Designing a small protein binder for THEM4

The target is the bacterial acyl-coenzyme A thioesterase THEM4.

Target sequence: MSDIEHADAWIQKEYSPENSHCYGCGVANPHGNGLRTYLNGAETVSRFTPDPMYSGGVPGNVYGGMIASLFDCHGTASAAAFHRQQSDDPSGPLGRFVTASLHVNFLAPTPQAQVLTVSGKLKAIDGRKVWVEMTLTAGEALCATAEMLAIALRK

Starting binder: MSLREKFDVNFREAIERVLKKNMKALGYSDKAIEEALEKLVSAAKKIDLAKISPDAFFGEMIKAQEGLNPRVRNMAANEAVEEYLKYKRAAQ

The two are predicted to dock like this:
């Protein structure tokens, strides 16, 4: 029973105008990556192919900082979506989350010029704290994992 | 109108919108925008949507935009996948 991925619900579209300037995912930042993270049931997904200029030290590999930035944007979006999904009002306004911590495990070289897929799942919610588990794959190759603690901001 | 024909129309509309907004903001000419649009539309028309995965479709859309600004390439490819997924849901 595989879920059909939903196309019209990328999370960052719902960010308030004043919180939409992120380099990685802000819809109001014309110079950024424009990362789009989609909620599909109990999981989130982003797809991205980094610019070749973001090379790691070895030619053909993606820069580790770019990978971390993908996890950062994917993780905070996921936290907001999962927190709302688990709330008393799942169709209500999206909360604002910021990264408290991000732990990245680099497991294998991430190849350039390929589609990178970031997936996220909810690990736990405790009040304003949301833990998100994430993977980054290139095709079927698991290249990195991450765990984020995100914190809901008041208002 | 068939599901494929509805996809082709909706795809063109969605891609044109995202390209115009983002390429104009980066200073591309109207001619460059039209050329980029036709490349993506042409590439998508050659693809059997029933057989391709979302990741592979994203990759094909990236390849169709060789030489274009990387931000635009990723935004257009994501927009393309949004339309592809609507097609897949409708075909279910």

All structures and binding effects described here are computed predictions, not measurements.

The starting binder's R71 hydrogen-bonds to the backbone of target N29 and G32, while N78 rests against target R36 and bonds to the R47 backbone. What do R71→E and N78→D do?

Result: The modelled interaction gets much weaker, with no reliable pose. Glutamate cannot donate hydrogen bonds as arginine does, which may matter. The starting binder remains the current lead.

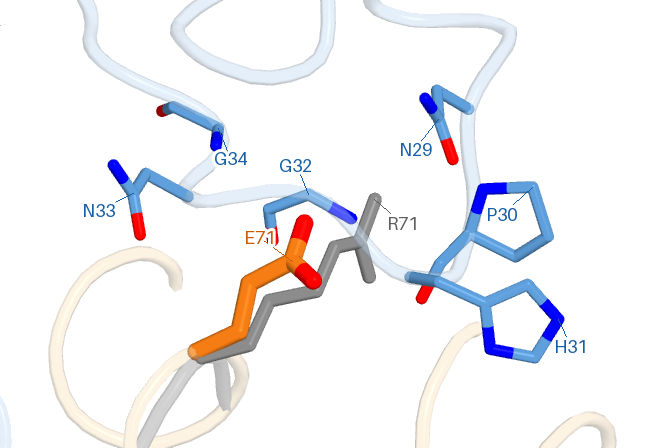
R71→E overlaid on the earlier pose near target N29–G34, with the old side chain gray, the new one orange and target residues blue. Each close-up shows one of several predicted models, with close polar atoms joined by dashes; the description keeps to bonds found in a majority of the models.

Binder D55 forms a salt bridge with target R47 and a hydrogen bond with T117, and F58 packs against target R47, F48 and V115. What follows from D55→L, F58→W and R71→P?

Result: A much weaker modelled interaction, without a dependable pose. Two polar contacts are altered at once, and proline may also distort its helix.

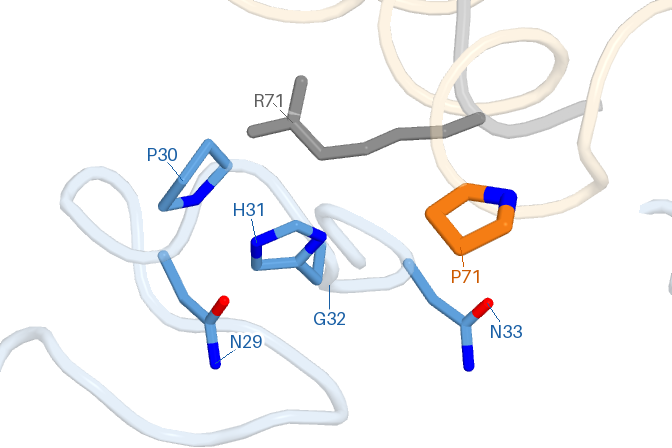
R71→P near target N29–N33.

Binder E82 pairs with target R36 and contacts A7 and Y38, while R89 bonds to the target's E5 backbone. How do F58→M, E82→R and R89→W fare?

Result: The modelled interaction weakens greatly, and placement is uncertain. Repulsion between the new arginine and target R36 is one possible cause.

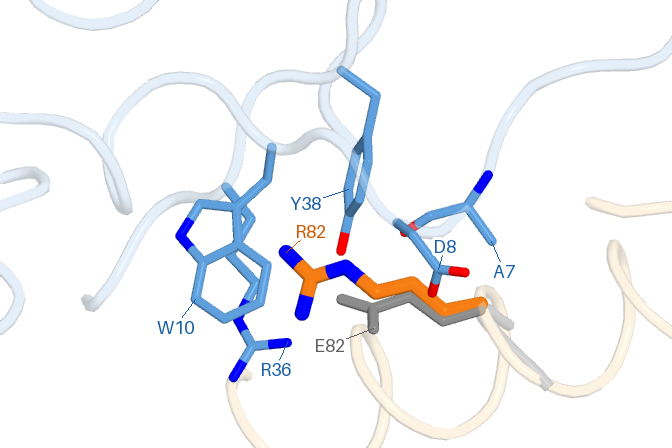
E82→R overlaid on the earlier pose near target A7, R36 and Y38.

Binder P54 grazes target R47, and P70 rests on target D51. What about P54→A, D55→N and P70→E?

Result: The modelled interaction is about unchanged, so the current lead stays. N55 keeps a hydrogen bond to target R47 but loses the salt bridge and the T117 bond. E70 gains contacts with target F48, P50 and Y54, though it nears the like-charged D51, which now pairs with binder R73. Gains and losses may cancel.

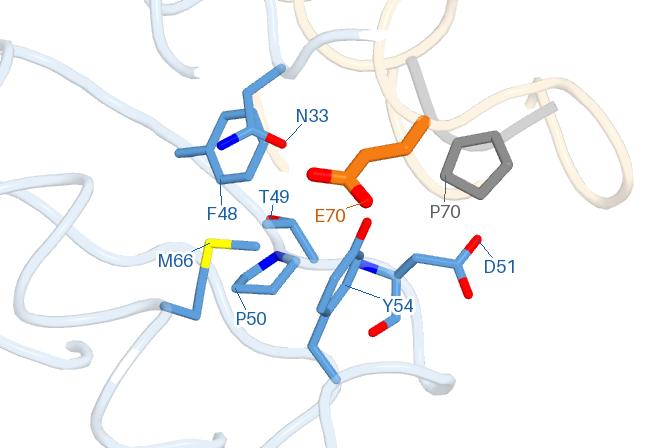
P70→E near target F48, P50, D51 and Y54.

On the binder's fourth helix, E79 forms a salt bridge with target R36, V81 brushes R47, and L85 lies against E5 and A7. What do E79→L, V81→A and L85→A bring?

Result: No convincing pose emerges, and the modelled interaction is far weaker. Losing a charge pair and nonpolar bulk together could explain it.

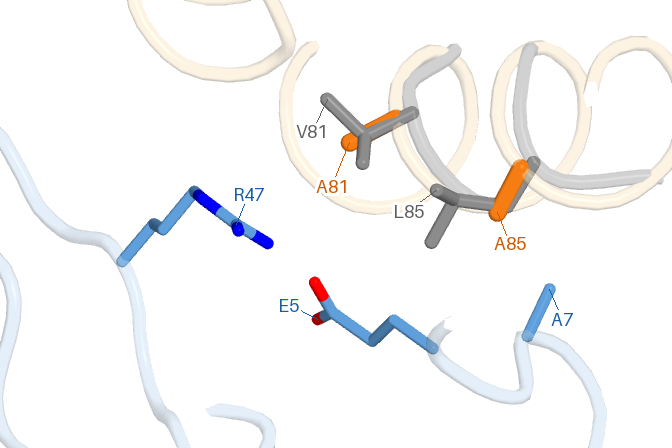
L85→A and V81→A overlaid on the earlier pose near target E5, A7 and R47.

The next step returns to the binder residues beside target R47. What happens with P54→A and D55→L?

Result: The modelled interaction gets weaker. L55 only packs against target R47, and despite some new contacts elsewhere, binder E82 loses its salt bridge. P54→A also appeared in the neutral step, which suggests that position 55 prefers a polar side chain.

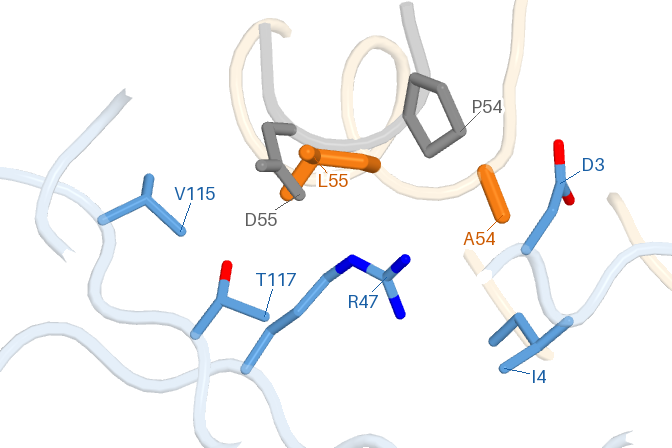
D55→L and P54→A near target I4, R47 and T117.

Binder L26, on the first helix, just reaches target P30, while F58 covers target F48 and V115. What is the effect of L26→N and F58→D?

Result: The modelled interaction becomes much weaker, with no trustworthy pose. Aspartate is probably ill suited to that largely nonpolar patch.

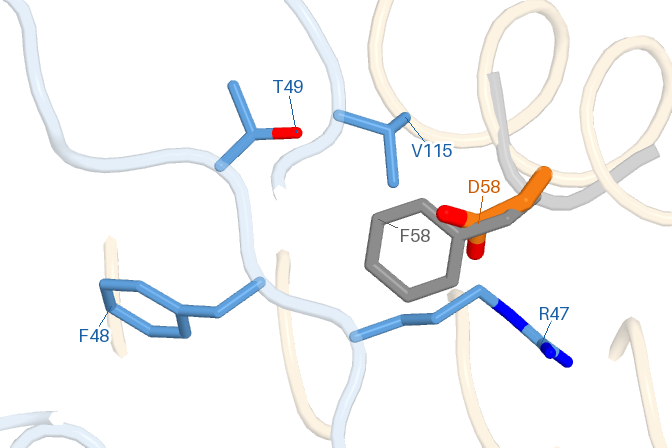
F58→D near target R47, F48 and V115.

Binder N78 sits against target R36, V81 skims R47, and K86 skims D8. How do N78→D, V81→T and K86→R perform?

Result: The modelled interaction gets stronger, and all three replacements enter the current lead. R86 bonds to the backbone of target E5 and H6. D78 loses the R47 backbone bond but stays against target R36, where negative charge may help, while T81 still makes little contact. No single replacement can be credited, but R71→E now looks the likelier problem in the first step.

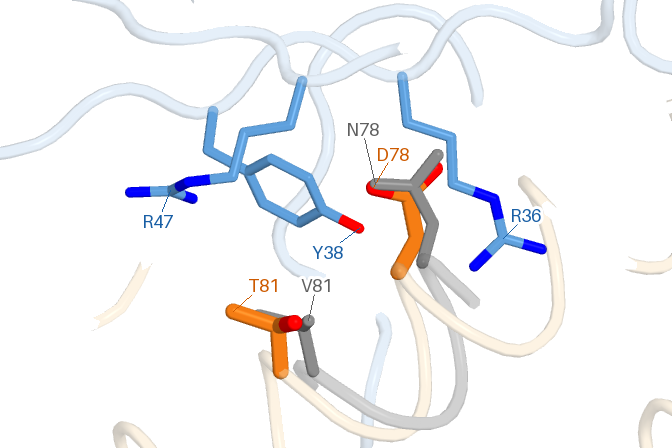
N78→D and V81→T near target R36, Y38 and R47.

Binder V18 makes glancing contact with target R36, and P70 starts the fourth helix against target D51. What comes of V18→I and P70→N?

Result: A stronger modelled interaction, so both join the current lead. N70 adds a hydrogen bond to the target's T49 backbone, which proline's side chain cannot make, and binder R89 bonds to the target's E5 backbone. I18 remains peripheral, making N70 the more plausible contributor.

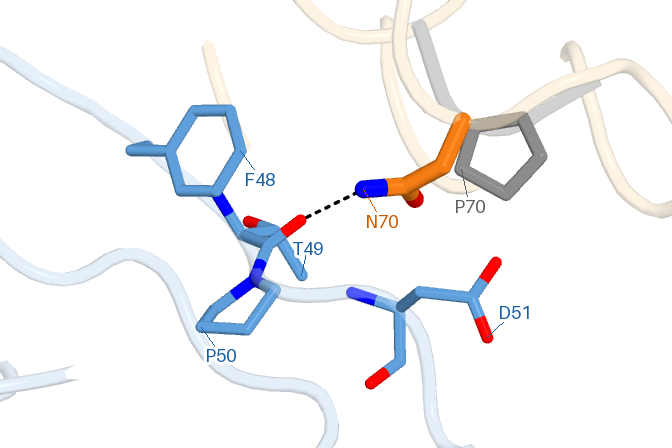
P70→N near target F48–D51.

Binder R73 has no consistent target contact, and T81 only brushes target R47. Do R73→K and T81→V matter?

Result: The modelled interaction gets weaker. Neither position changes its contacts, but binder R89 loses its bond to target E5. The local contacts do not explain the decline.

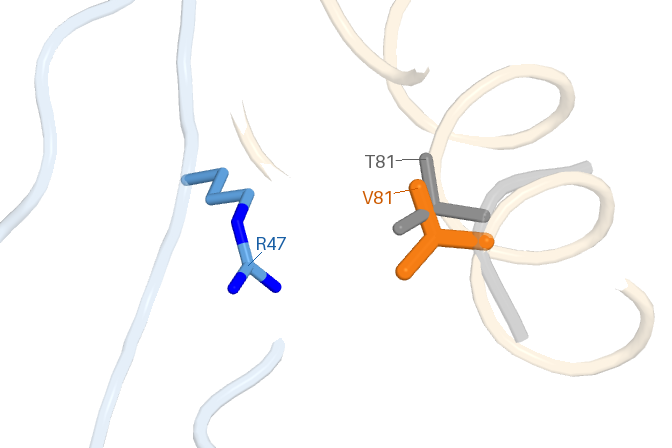
T81→V near target R47.

Binder E34, on the second helix, also lacks a steady target contact. What if E34→K accompanies T81→V?

Result: The modelled interaction holds about level, and the current lead is kept. Binder R89 loses the same bond, so that loss alone seems insufficient to explain the previous decline. R73→K may have been responsible, unless E34→K compensates here.

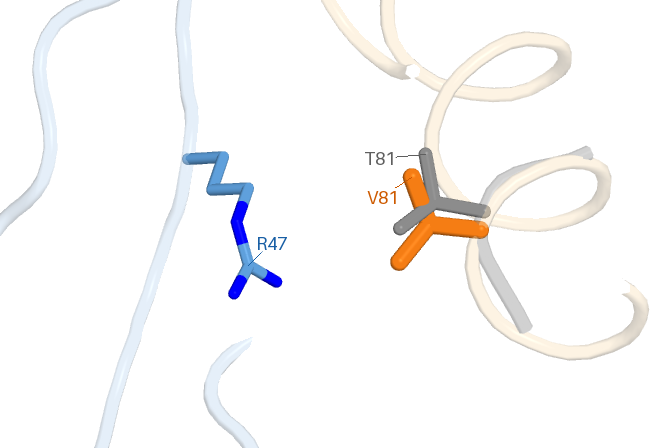
T81→V beside target R47.

In the current lead, N70 bonds to the target's T49 backbone, and E82 packs against target A7 and Y38. What do N70→R and E82→I do?

Result: The modelled interaction is much weaker, and the binder has no reliable placement. Arginine may fit poorly where asparagine sat, or isoleucine may lack the charge that suits nearby target R36.

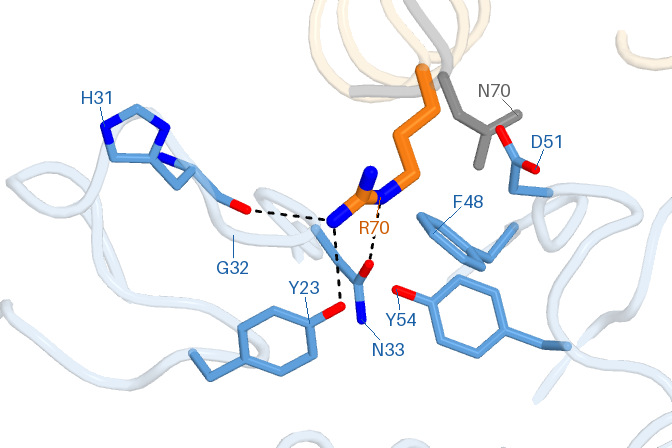
N70→R near target N33, F48, D51 and Y54.

Binder R71 holds the target loop at N29 and P30, while D78 and E82 lie around target R36. How do R71→S, D78→S and E82→V fare?

Result: The modelled interaction weakens greatly. S71 contacts target G32 and N33 instead, S78 only grazes R36, and V82 still meets A7 and Y38. The loss of arginine's reach and of two negative charges probably outweighs the new packing elsewhere.

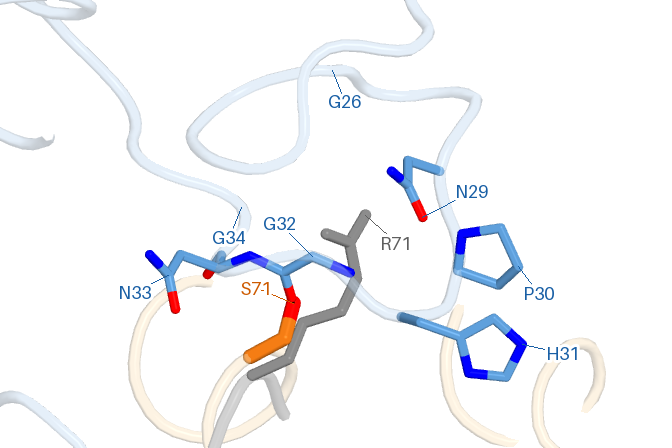
R71→S near target G26 and N29–G34.

Binder F58 still packs against target R47, F48 and V115, and R89 bonds to the E5 backbone. What follows from F58→M and R89→H?

Result: A far weaker modelled interaction, with an uncertain pose. Methionine lacks phenylalanine's flat ring and histidine lacks arginine's length, and either could matter.

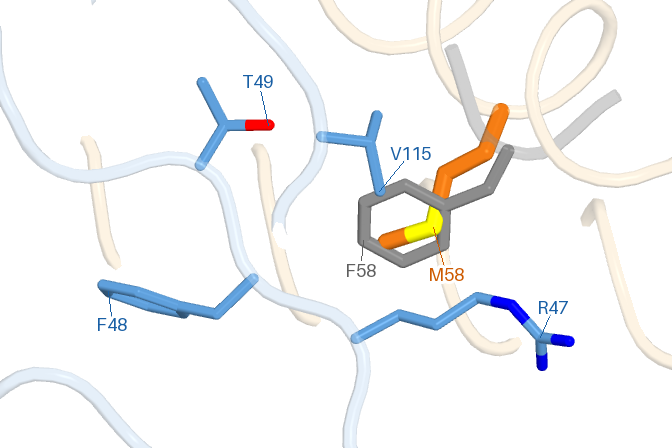
F58→M near target R47, F48 and V115.

Binder R86 now only skims target A7 and D8, while F58 and N70 meet the target around F48 and T49. What about F58→Y, N70→E and R86→S?

Result: The modelled interaction gets much weaker, and no pose is dependable. E70 appeared in a neutral step, so suspicion falls more on tyrosine's added hydroxyl or the loss of R86, although E70 also gives up asparagine's hydrogen-bond donor.

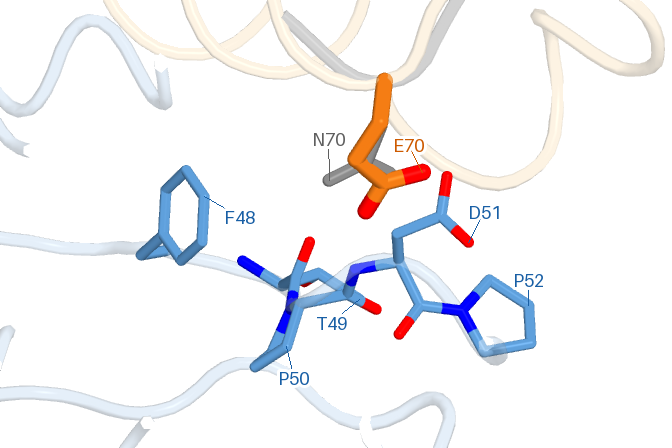
N70→E overlaid on the earlier pose near target F48–P52.

Binder P54 lies near target R47, R71 at N29 and P30, and E82 against A7 and Y38. What is the effect of P54→V, R71→K and E82→D?

Result: The modelled interaction becomes far weaker. V54 packs against target R47, but binder D55 loses its bond to target T117. K71 keeps the N29 bond while trading P30 for G32, and the shorter D82 no longer packs against Y38. Preserving charge is apparently not enough.

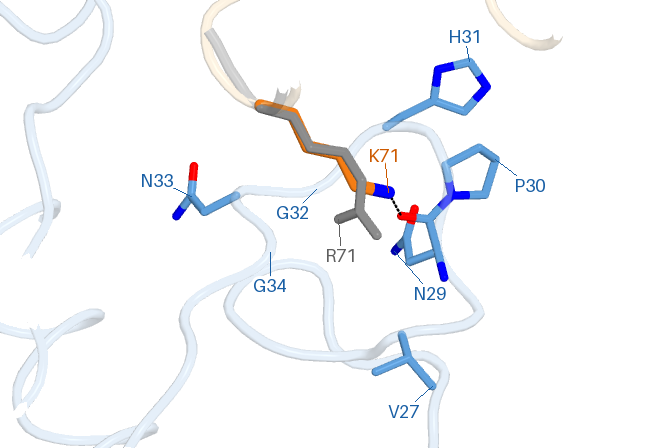
R71→K near target V27 and N29–G34.

Binder N74 packs against target F48 and bonds to the T49 backbone, D78 rests on R36, and R86 skims A7 and D8. What do N74→H, D78→T and R86→Y bring?

Result: The modelled interaction is much weaker, without a credible pose. Histidine may crowd asparagine's site, though the other replacements could contribute.

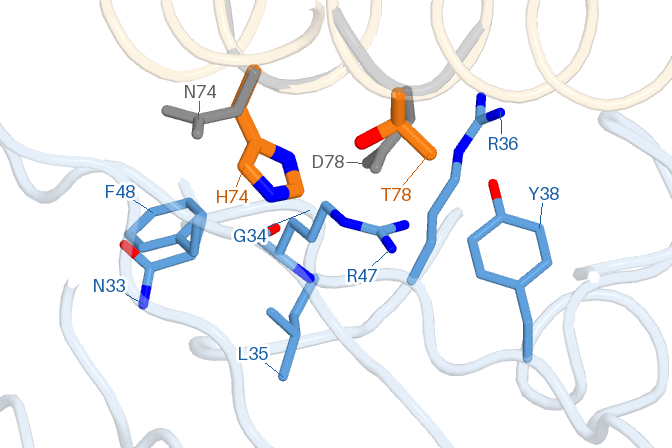
N74→H and D78→T overlaid on the earlier pose near target R36, R47 and F48.

The best design overall carries V18→I, P70→N, N78→D, V81→T and K86→R. Its modelled interaction is much stronger than the starting binder's, and its interface is confidently predicted.

Final binder: MSLREKFDVNFREAIERILKKNMKALGYSDKAIEEALEKLVSAAKKIDLAKISPDAFFGEMIKAQEGLNNRVRNMAADEATEEYLRYKRAAQ

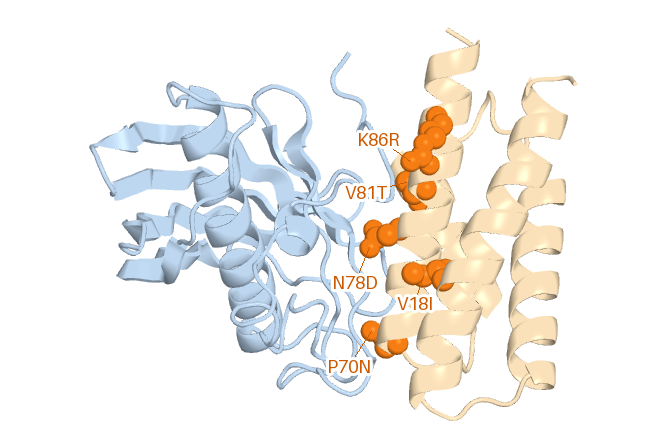
The final complex, with the target pale blue, the binder pale orange and side chains that differ from the start as orange spheres.

What does this target want? On the binder's third helix, the predictions favor a polar residue at 55, such as aspartate, facing target R47 and T117. They also favor phenylalanine at 58 against target F48 and V115, with binder I62 packing on target T49.

On the fourth helix, they favor asparagines at 70 and 74 for the target's T49 backbone, and arginines at 71 and 89 for its N29 and E5 backbone. Binder D78 and E79 supply negative charge by target R36, and E82 is long enough to reach target Y38.

The predictions discourage replacing binder F58, R71 or E82, putting leucine at 55, and removing acidic side chains around target R36. Because replacements always came in groups, these preferences are inferences.